A phenylalanine on a β-strand, with alanines, a proline and an isoleucine nearby, marked the binding site on the target, a Suppressor of fused-like domain-containing protein from Streptococcus. A series of variants of a 64-residue minibinder was ranked against it. Nothing was measured in a lab: all structures were predicted, and each effect was judged from a computed score for the interface.

Target sequence, possibly a single domain of the protein: MKYDKIKIAQEIARAVGGVPQAYTFRNHDNKLDLFIGENRPDDDLTTAATIGLSEYTIYRRINDKPLRVEIIGAADAELEYFPNIIADCGFNIVRGEYSISPGAVYPNIIRNYYPNAKVNHIFFTQPFLWELESFDFDEEYVTWLQAIPITEAELQFIEKHGAEVGAQKLEALFEEHQIDVYDFMRPSVV

Starting binder sequence: SGVTMYNAKIEVETEEQRQEGIEALKEFIGNEPELQANKLSNDDLRLLLQLVAEDQEDEEEVKQ

A model of the two together, with the target as the first chain:
């Protein structure tokens, strides 16, 4: 199956539902298309997802094929800059300077838009709000990562325990405390 | 802020708009057997048209 970002957009629309819209975000000479779904996955939430971020390398391979990613997240609809936060995560990859994986953190992305929020950084994990299918294209494998806002203390917790172990422990705490991933004022679990 | 955001203003509500949209999408993506543009919902057709239309508008900005 040949790579096509149309297939990426179709999978996002299927998994998210609602009334889909596509937006183009531009920063300097770079552009990135986003899906925005209002009132998804529930009323008063906004879902934002990249469309075509997987055209850019993250410097990872599975077997003899490149691994590429798309990013998805959701937040309270009142957070009007949440799509910009997702786009900025994507621009880290578009510029070619960043990799990404489950357990990775992009620091200070949220702080640039919401300096008074209790969450400041973006943590990436396997999607759990949507049932998204990975793609095994001829020339690359494409999968999805969910962006989760995290606090400064949660980032320091990951750093204290080492990236892989700390991320696994933090995810277990998120599940135990049933955190509100949409709420930029949620309390830290650590 | 150096970040700009754009959404193509596309309507797919009437049958005429739908048929025009299907033909436009086929012209952009060619003959893709898995896509089956005639089976898309109006909302999905609009989404895909928004995605491809933004590329076309970039090409038209040259003459201002």
């Amino acid at each position: 199956m040949k790579y096509d970002k149309i297939k990426i957009a179709q999978e996002i629309a299927r998994a998210v539902g609602g009334v889909p819209q596509a937006y183009t975000f531009r920063n300097h000479d770079n552009k990135l298309d986003l899906f925005i779904g209002e009132n998804r996955p529930d009323d008063d939430l906004t879902t934002a997802a990249t469309i075509g971020l997987s055209e850019y390398t993250i410097y990872r391979r599975i077997n003899d094929k490149p691994l590429r990613v798309e990013i998805i997240g959701a937040a309270d609809a009142e957070l009007e800059y949440f799509p910009n936060i997702i786009a900025d995560c994507g621009f880290n990859i578009v510029r070619g300077e960043y990799s990404i994986s489950p357990g990775a953190v992009y620091p200070n992305i949220i702080r640039n838009y919401y300096p008074n929020a209790k969450v400041n950084h973006i943590f990436f994990t396997q999607p759990f709000l949507w049932e998204l299918e990975s793609f095994d294209f001829d020339e690359e494998y494409v999968t999805w990562l969910q962006a989760i806002p995290i606090t400064e203390a949660e980032l320091q917790f990951i750093e204290k325990h080492g990236a892989e172990v700390g991320a696994q422990k933090l995810e277990a705490l998120f599940e135990e405390h049933q955190i509100d991933v949409y709420d930029f004022m949620r309390p830290s679990v650590v | 802020s150096g970040v700009t955001m754009y959404n193509a203003k596309i309507e797919v509500e009437t049958e005429e708009q739908r048929q025009e949209g299907i033909e436009a999408l086929k012209e952009f993506i060619g003959n893709e057997p898995e896509l089956q543009a005639n089976k898309l919902s109006n909302d999905d057709l609009r989404l895909l048209l928004q995605l491809v239309a933004e590329d076309q508008e970039d090409e038209e900005e040259v003459k201002q």

In the starting model, the binder's first strand paired with the backbone of target Thr24 and Arg26, while its second helix lay against a target helix and the adjoining strands. Each mutant was made from the template, meaning the best design up to that point.

The first mutant combined Glu34 to Lys, Leu47 to Met and Glu54 to Asp, and its predicted affinity was far lower. In the template, binder Glu34 formed a salt bridge with target Lys7, Leu47 sat in a pocket lined by target Ala9, Pro20, Gln21, Ala22 and Phe35, and Glu54 hydrogen-bonded to target Thr24. The mutant could not be placed reliably, so the charge reversal, the more flexible pocket residue and the shorter acid all remained possible causes.

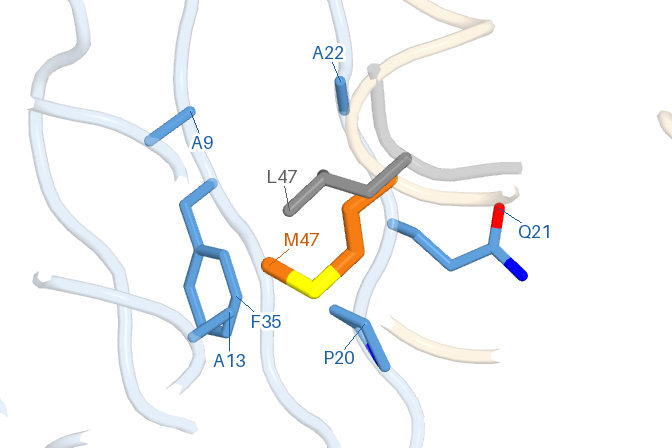
Leu47 to Met laid onto the template's pose, with the old side chain gray, the new one orange and target residues, including Ala9, Pro20 and Phe35, blue. Each close-up shows one of several predicted models, with close polar atoms joined by dashes; the text follows the consensus of the predictions, so the two can differ.

Leu35 to Met, Leu47 to Gln and Asp58 to Ala together were far inferior by the score. Binder Leu35 had rested on target Ile6, and Asp58 had paired with target Arg26 and Lys31. No dependable pose emerged. A polar amide in a largely nonpolar pocket and the loss of salt bridges were both plausible costs, but neither was tested alone.

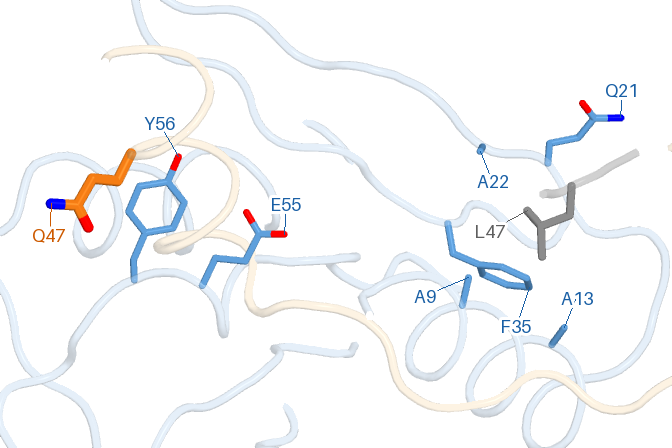
Leu47 to Gln laid onto the template's pose, near target Ala9, Ala13, Ala22 and Phe35.

Phe28 to Trp left the score about where it was. Neither ring, on the binder's first helix, made steady contact with the target, and the starting design remained the template.

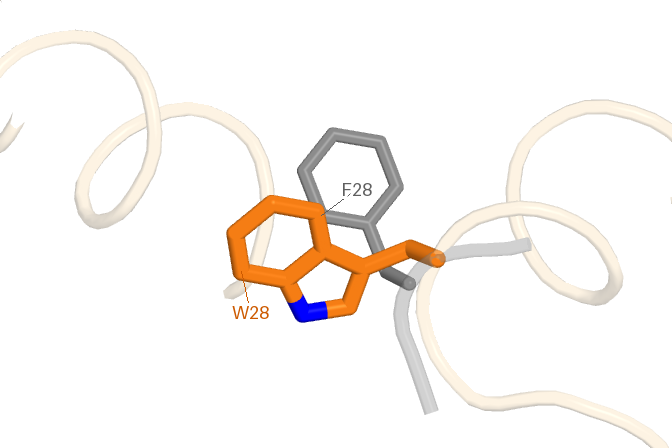
Phe28 to Trp, with no target residue close enough to be drawn.

With Gln50 to Glu, predicted affinity was much lower. From the binder's second helix, Gln50 had hydrogen-bonded to target Gln21 and the backbone of Ala22, whereas the mutant's position was uncertain. Glutamate has a similar shape but adds a charge and lacks the amide's hydrogen-bond donor, which this particular template may have had too little support elsewhere to absorb.

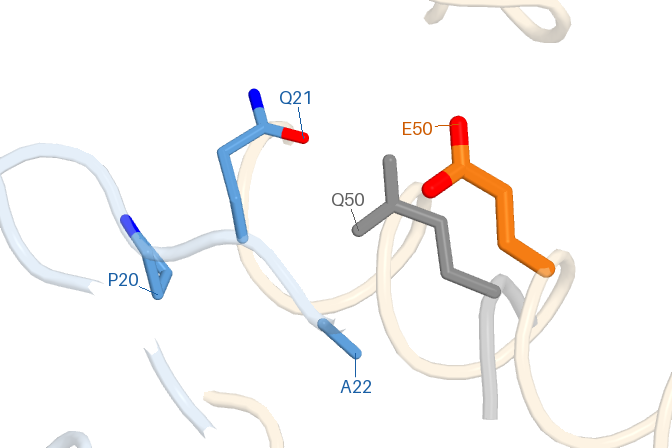
Gln50 to Glu laid onto the template's pose, beside target Pro20, Gln21 and Ala22.

Leu47 to Phe was far superior by the score. The ring kept the leucine's pocket contacts and also reached target Ala13 and Ile51, suggesting that it filled nonpolar space the smaller side chain had left open. Elsewhere, binder Phe28 and Glu32 settled against target Lys2 and Tyr3, respectively, while binder Asp43 left target Pro20. This mutant became the template.

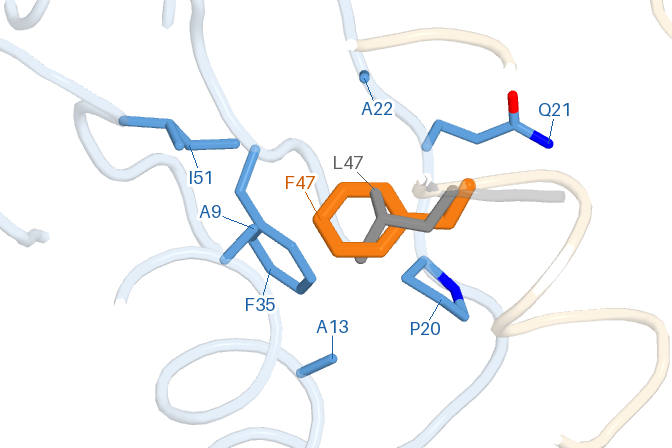
Leu47 to Phe among target Ala9, Ala13, Pro20, Phe35 and Ile51.

A mutant carrying Arg46 to Glu, Gln50 to Thr and Leu51 to Gln had far lower predicted affinity. In the template's second helix, Arg46 and Gln50 hydrogen-bonded to the target stretch from Pro20 to Ala22, and Leu51 lay against target Lys5, Asp33 and Ile51. The new pose was too uncertain to read. Disturbing polar and nonpolar contacts around the pocket at once probably did the damage, though no single change could be blamed.

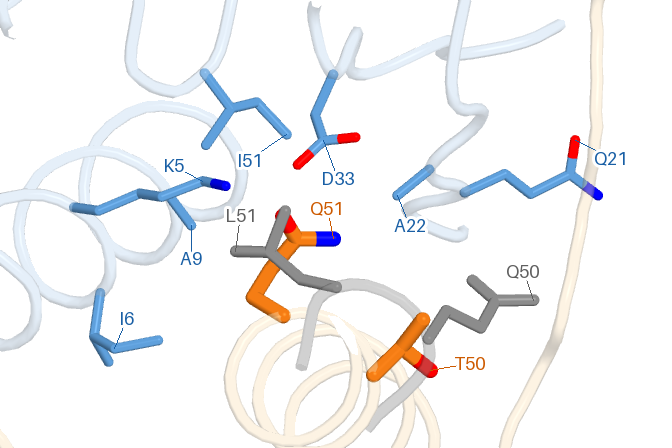
Leu51 to Gln and Gln50 to Thr, with target Lys5, Gln21, Ala22, Asp33 and Ile51.

Phe28 to Trp, now on the Phe47 template, made no appreciable difference to the score. The larger ring touched target Ile6 as well as Lys2, and binder Leu51 shifted from target Lys5 to Ala22. Salt bridges from binder Glu34 and Asp55 to target Lys7 and Lys5 disappeared, perhaps offsetting the added packing. The template was unchanged.

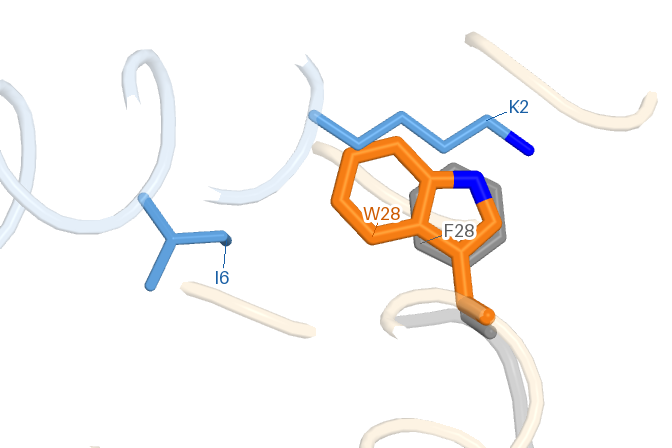
Phe28 to Trp beside target Lys2 and Ile6.

Combining Phe28 to Trp, Asn38 to Glu and Glu54 to Phe gave higher predicted affinity. Binder Glu54 had touched target Thr24 and formed a salt bridge with Arg26, whereas the phenylalanine spread across target Ala22, Tyr23, Thr24 and Asp33. Binder Trp28 again met target Lys2 and Ile6, adding a backbone hydrogen bond to Lys2, while loop position 38 had no steady contact before or after. Because Trp28 alone had been neutral, broader packing by Phe54 was the likeliest explanation, although it was not isolated. All three changes entered the template.

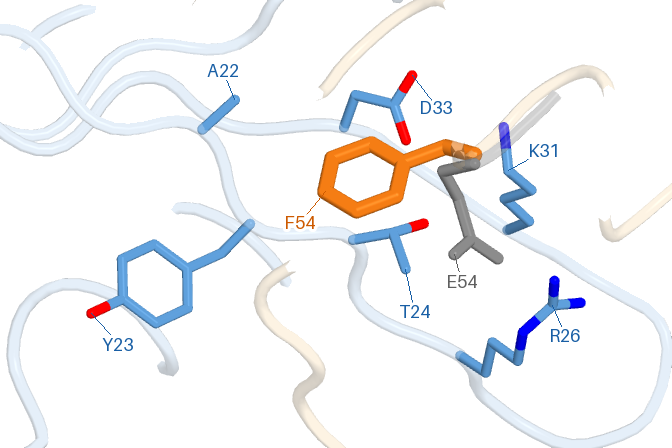
Glu54 to Phe, with target Ala22, Tyr23, Thr24, Arg26 and Asp33.

Met5 to Leu, Arg46 to Tyr and Phe54 to Val produced a far inferior mutant by the score. On the binder's strand, Leu5 still lay on target Tyr23 and Phe25. However, Tyr46 lost the arginine's hydrogen bond to the backbone of target Pro20, and Val54 reached only target Thr24. New salt bridges from binder Asp55 and Glu59 to target Lys2 came with polar losses elsewhere. The contacts pointed to positions 46 and 54 without separating them.

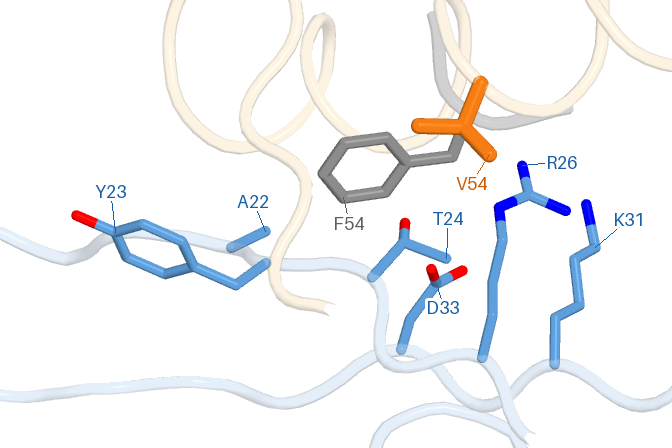
Phe54 to Val, with target Ala22, Tyr23, Thr24 and Asp33.

Predicted affinity was lower for Leu48 to Tyr. The leucine, on the binder's second helix, had fitted against target Ile6 and Gln10, but the tyrosine kept only Gln10. Binder Phe47 also lost target Ala13, and Ile29 lost target Tyr3. The bulkier ring may have unsettled the neighbouring packing by more than new contacts with target Ile6 and Val19, from binder Leu35 and Asp43, could repay.

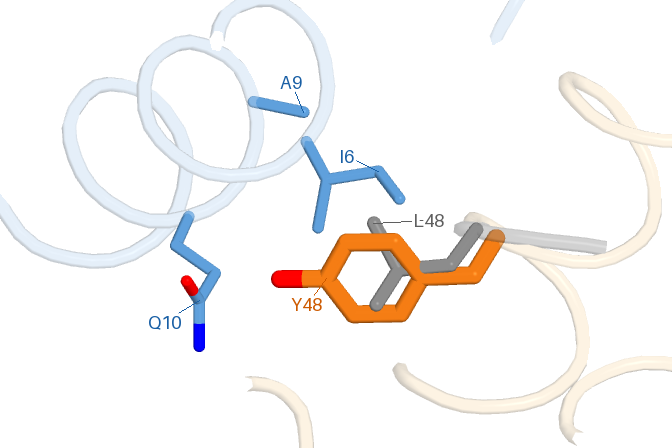
Leu48 to Tyr beside target Ile6, Ala9 and Gln10.

Trp28 to Phe, Ile29 to Ala and Gln50 to Glu together scored about level with the template and were not kept. Binder Phe28 still touched target Lys2 and Ile6, while Ala29 only grazed target Tyr3, where isoleucine had covered Tyr3 and Ile6. Glu50 lost the hydrogen bond to target Gln21 but held the one to the Ala22 backbone. The same glutamate had been very costly in the starting design. Phe47 and Phe54 may have supplied enough support here, or new salt bridges from binder Asp55 and Glu59 to target Lys2 may have compensated.

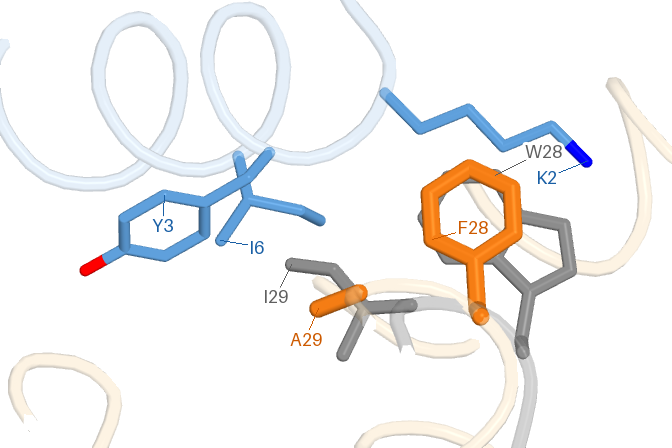
Trp28 to Phe and Ile29 to Ala, with target Lys2, Tyr3 and Ile6.

Asp58 to His left predicted affinity essentially unchanged and was not carried forward. This binder loop residue gave up its salt bridges with target Arg26 and Lys31 but still leaned on Lys31. The charge pairs apparently added little, as often happens where water competes for them.

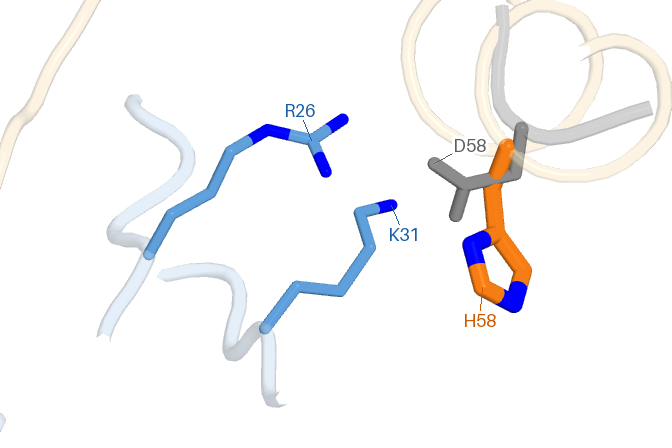
Asp58 to His beside target Arg26 and Lys31.

The Leu40 to Met mutant was neither superior nor inferior by the score. Both side chains only brushed target Gln10 from a binder loop, so there was probably little to gain or lose, and the leucine stayed.

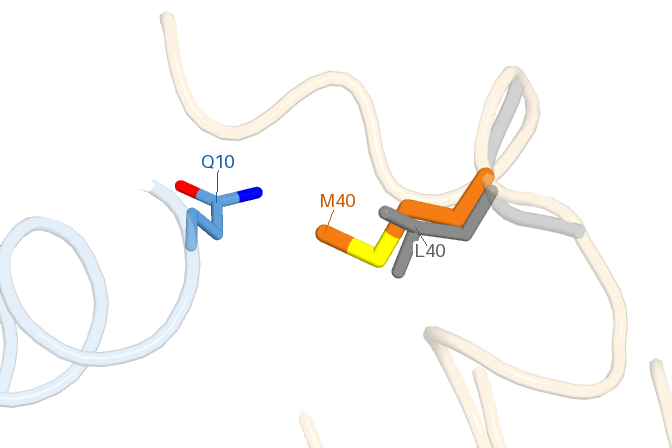
Leu40 to Met near target Gln10.

For Phe47 to Tyr, predicted affinity was about the same. Tyrosine kept all the pocket contacts and added a hydrogen bond to the backbone of target Ala9, which may have just repaid the cost of burying a hydroxyl. The pocket seemed to accept either ring, and the template retained Phe47.

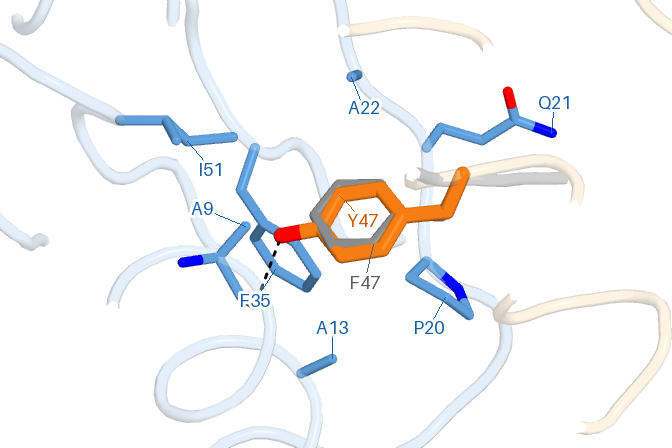
Phe47 to Tyr among target Ala9, Ala13, Pro20, Phe35 and Ile51.

Met5 to Ile hardly moved the score and was not adopted. Isoleucine lay on target Tyr23 and Phe25 as methionine had, suggesting that this aromatic surface did not demand one side-chain shape from the binder's strand.

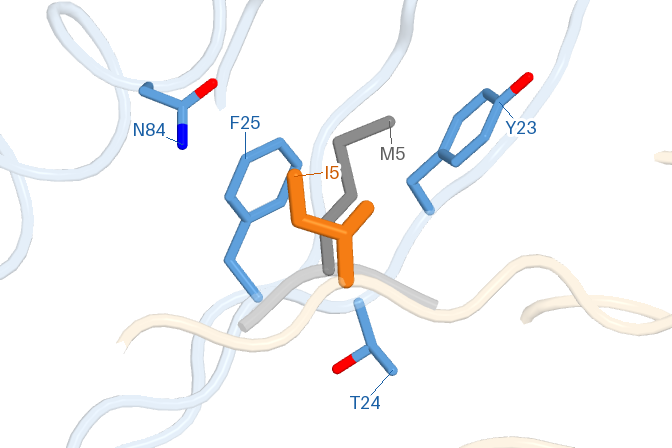
Met5 to Ile, with target Tyr23, Thr24, Phe25 and Asn84.

Changing Glu61 to Thr gave a predicted affinity similar to that of the template, which stayed in place. The glutamate, in the binder's tail, had formed a salt bridge with target Arg26, and threonine found no lasting partner. This charge pair also appeared dispensable.

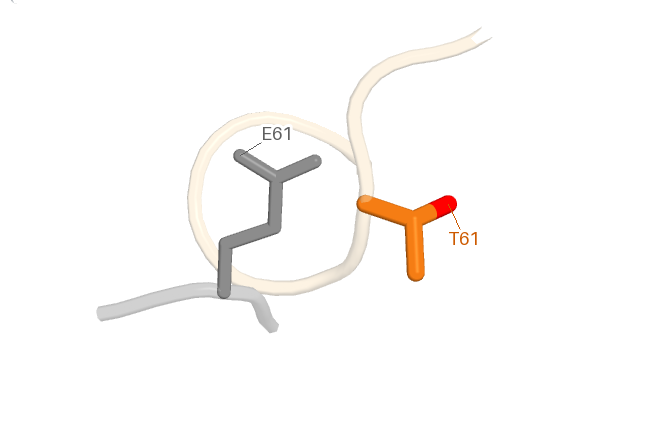
Glu61 to Thr, with the old binder laid onto the new pose and no target residue close enough to be drawn.

Asn7 to Lys gave much higher predicted affinity. Just past the binder's first strand, the asparagine had hydrogen-bonded to target Gln21 and the Ala22 backbone and had touched Tyr23, of which lysine kept only the Tyr23 contact. Elsewhere, binder Tyr6 came to rest on target Arg26, Glu59 met target Thr24, and Phe54 gained a backbone hydrogen bond to target Lys31, while Asp58 released target Arg26 and Lys31. The lysine's own contacts did not explain the gain, though the wider rearrangement might have contributed. Lys7 joined the template.

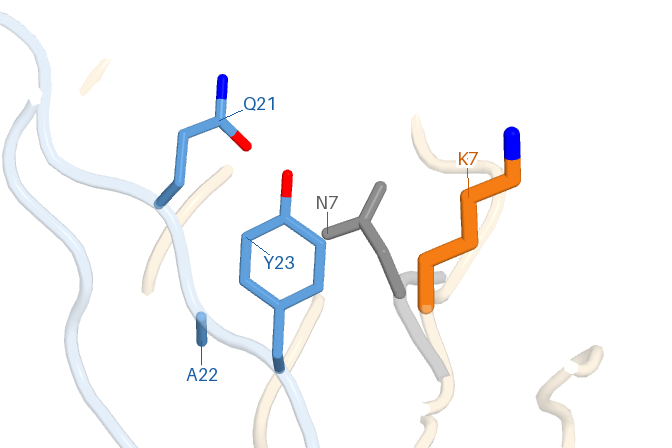
Asn7 to Lys beside target Gln21, Ala22 and Tyr23.

Met5 to Lys was on a par with the template by the score and was not kept. Binder Lys5 still lay across target Tyr23 and Phe25, presumably using its hydrocarbon stem much as methionine used its chain.

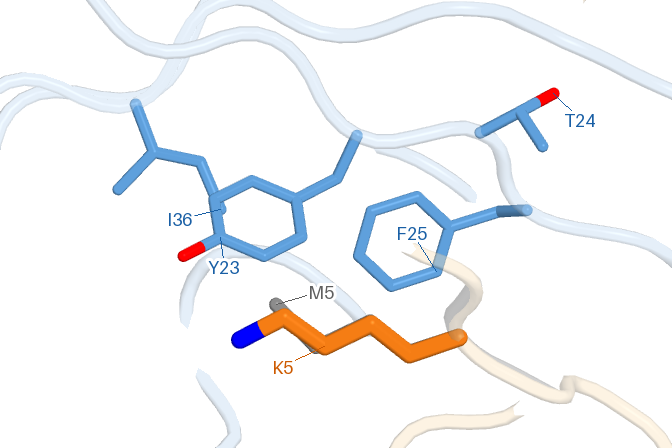
Met5 to Lys, with target Tyr23, Thr24, Phe25 and Ile36.

The best design overall carried Asn7 to Lys, Phe28 to Trp, Asn38 to Glu, Leu47 to Phe and Glu54 to Phe. It was far superior to the start by the score, and its interface was predicted with confidence.

Final binder sequence: SGVTMYKAKIEVETEEQRQEGIEALKEWIGNEPELQAEKLSNDDLRFLLQLVAFDQEDEEEVKQ

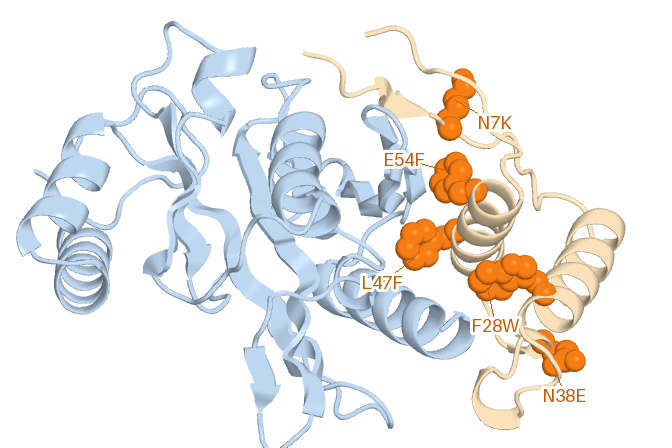
The whole final complex, with the target pale blue, the binder pale orange and the side chains that differ from the start as orange spheres.

The predictions favored a binder that paired a strand with target Thr24 and Arg26 and set an aromatic ring, Phe or Tyr, from position 47 into the pocket at target Phe35. Around that anchor they favored leucine at binder position 48 and, on evidence from combined changes only, phenylalanine at 54 across the target strands. Lysine was strongly preferred to asparagine at binder position 7, for unclear reasons. The best design also kept Arg46 and Gln50 for hydrogen bonds to the target backbone, and Leu51 for packing. Binder position 28 accepted Phe or Trp, position 5 accepted Met, Ile or Lys, and the salt bridges from 58 and 61 were individually expendable.

The changes to avoid, by these predictions, were tyrosine at binder position 48 and glutamate at 50 in an interface with little other support. Combinations that put Met or Gln at 47, shortened the side chain at 54, or replaced Arg46 also ranked far lower, though the share of each change remained unknown.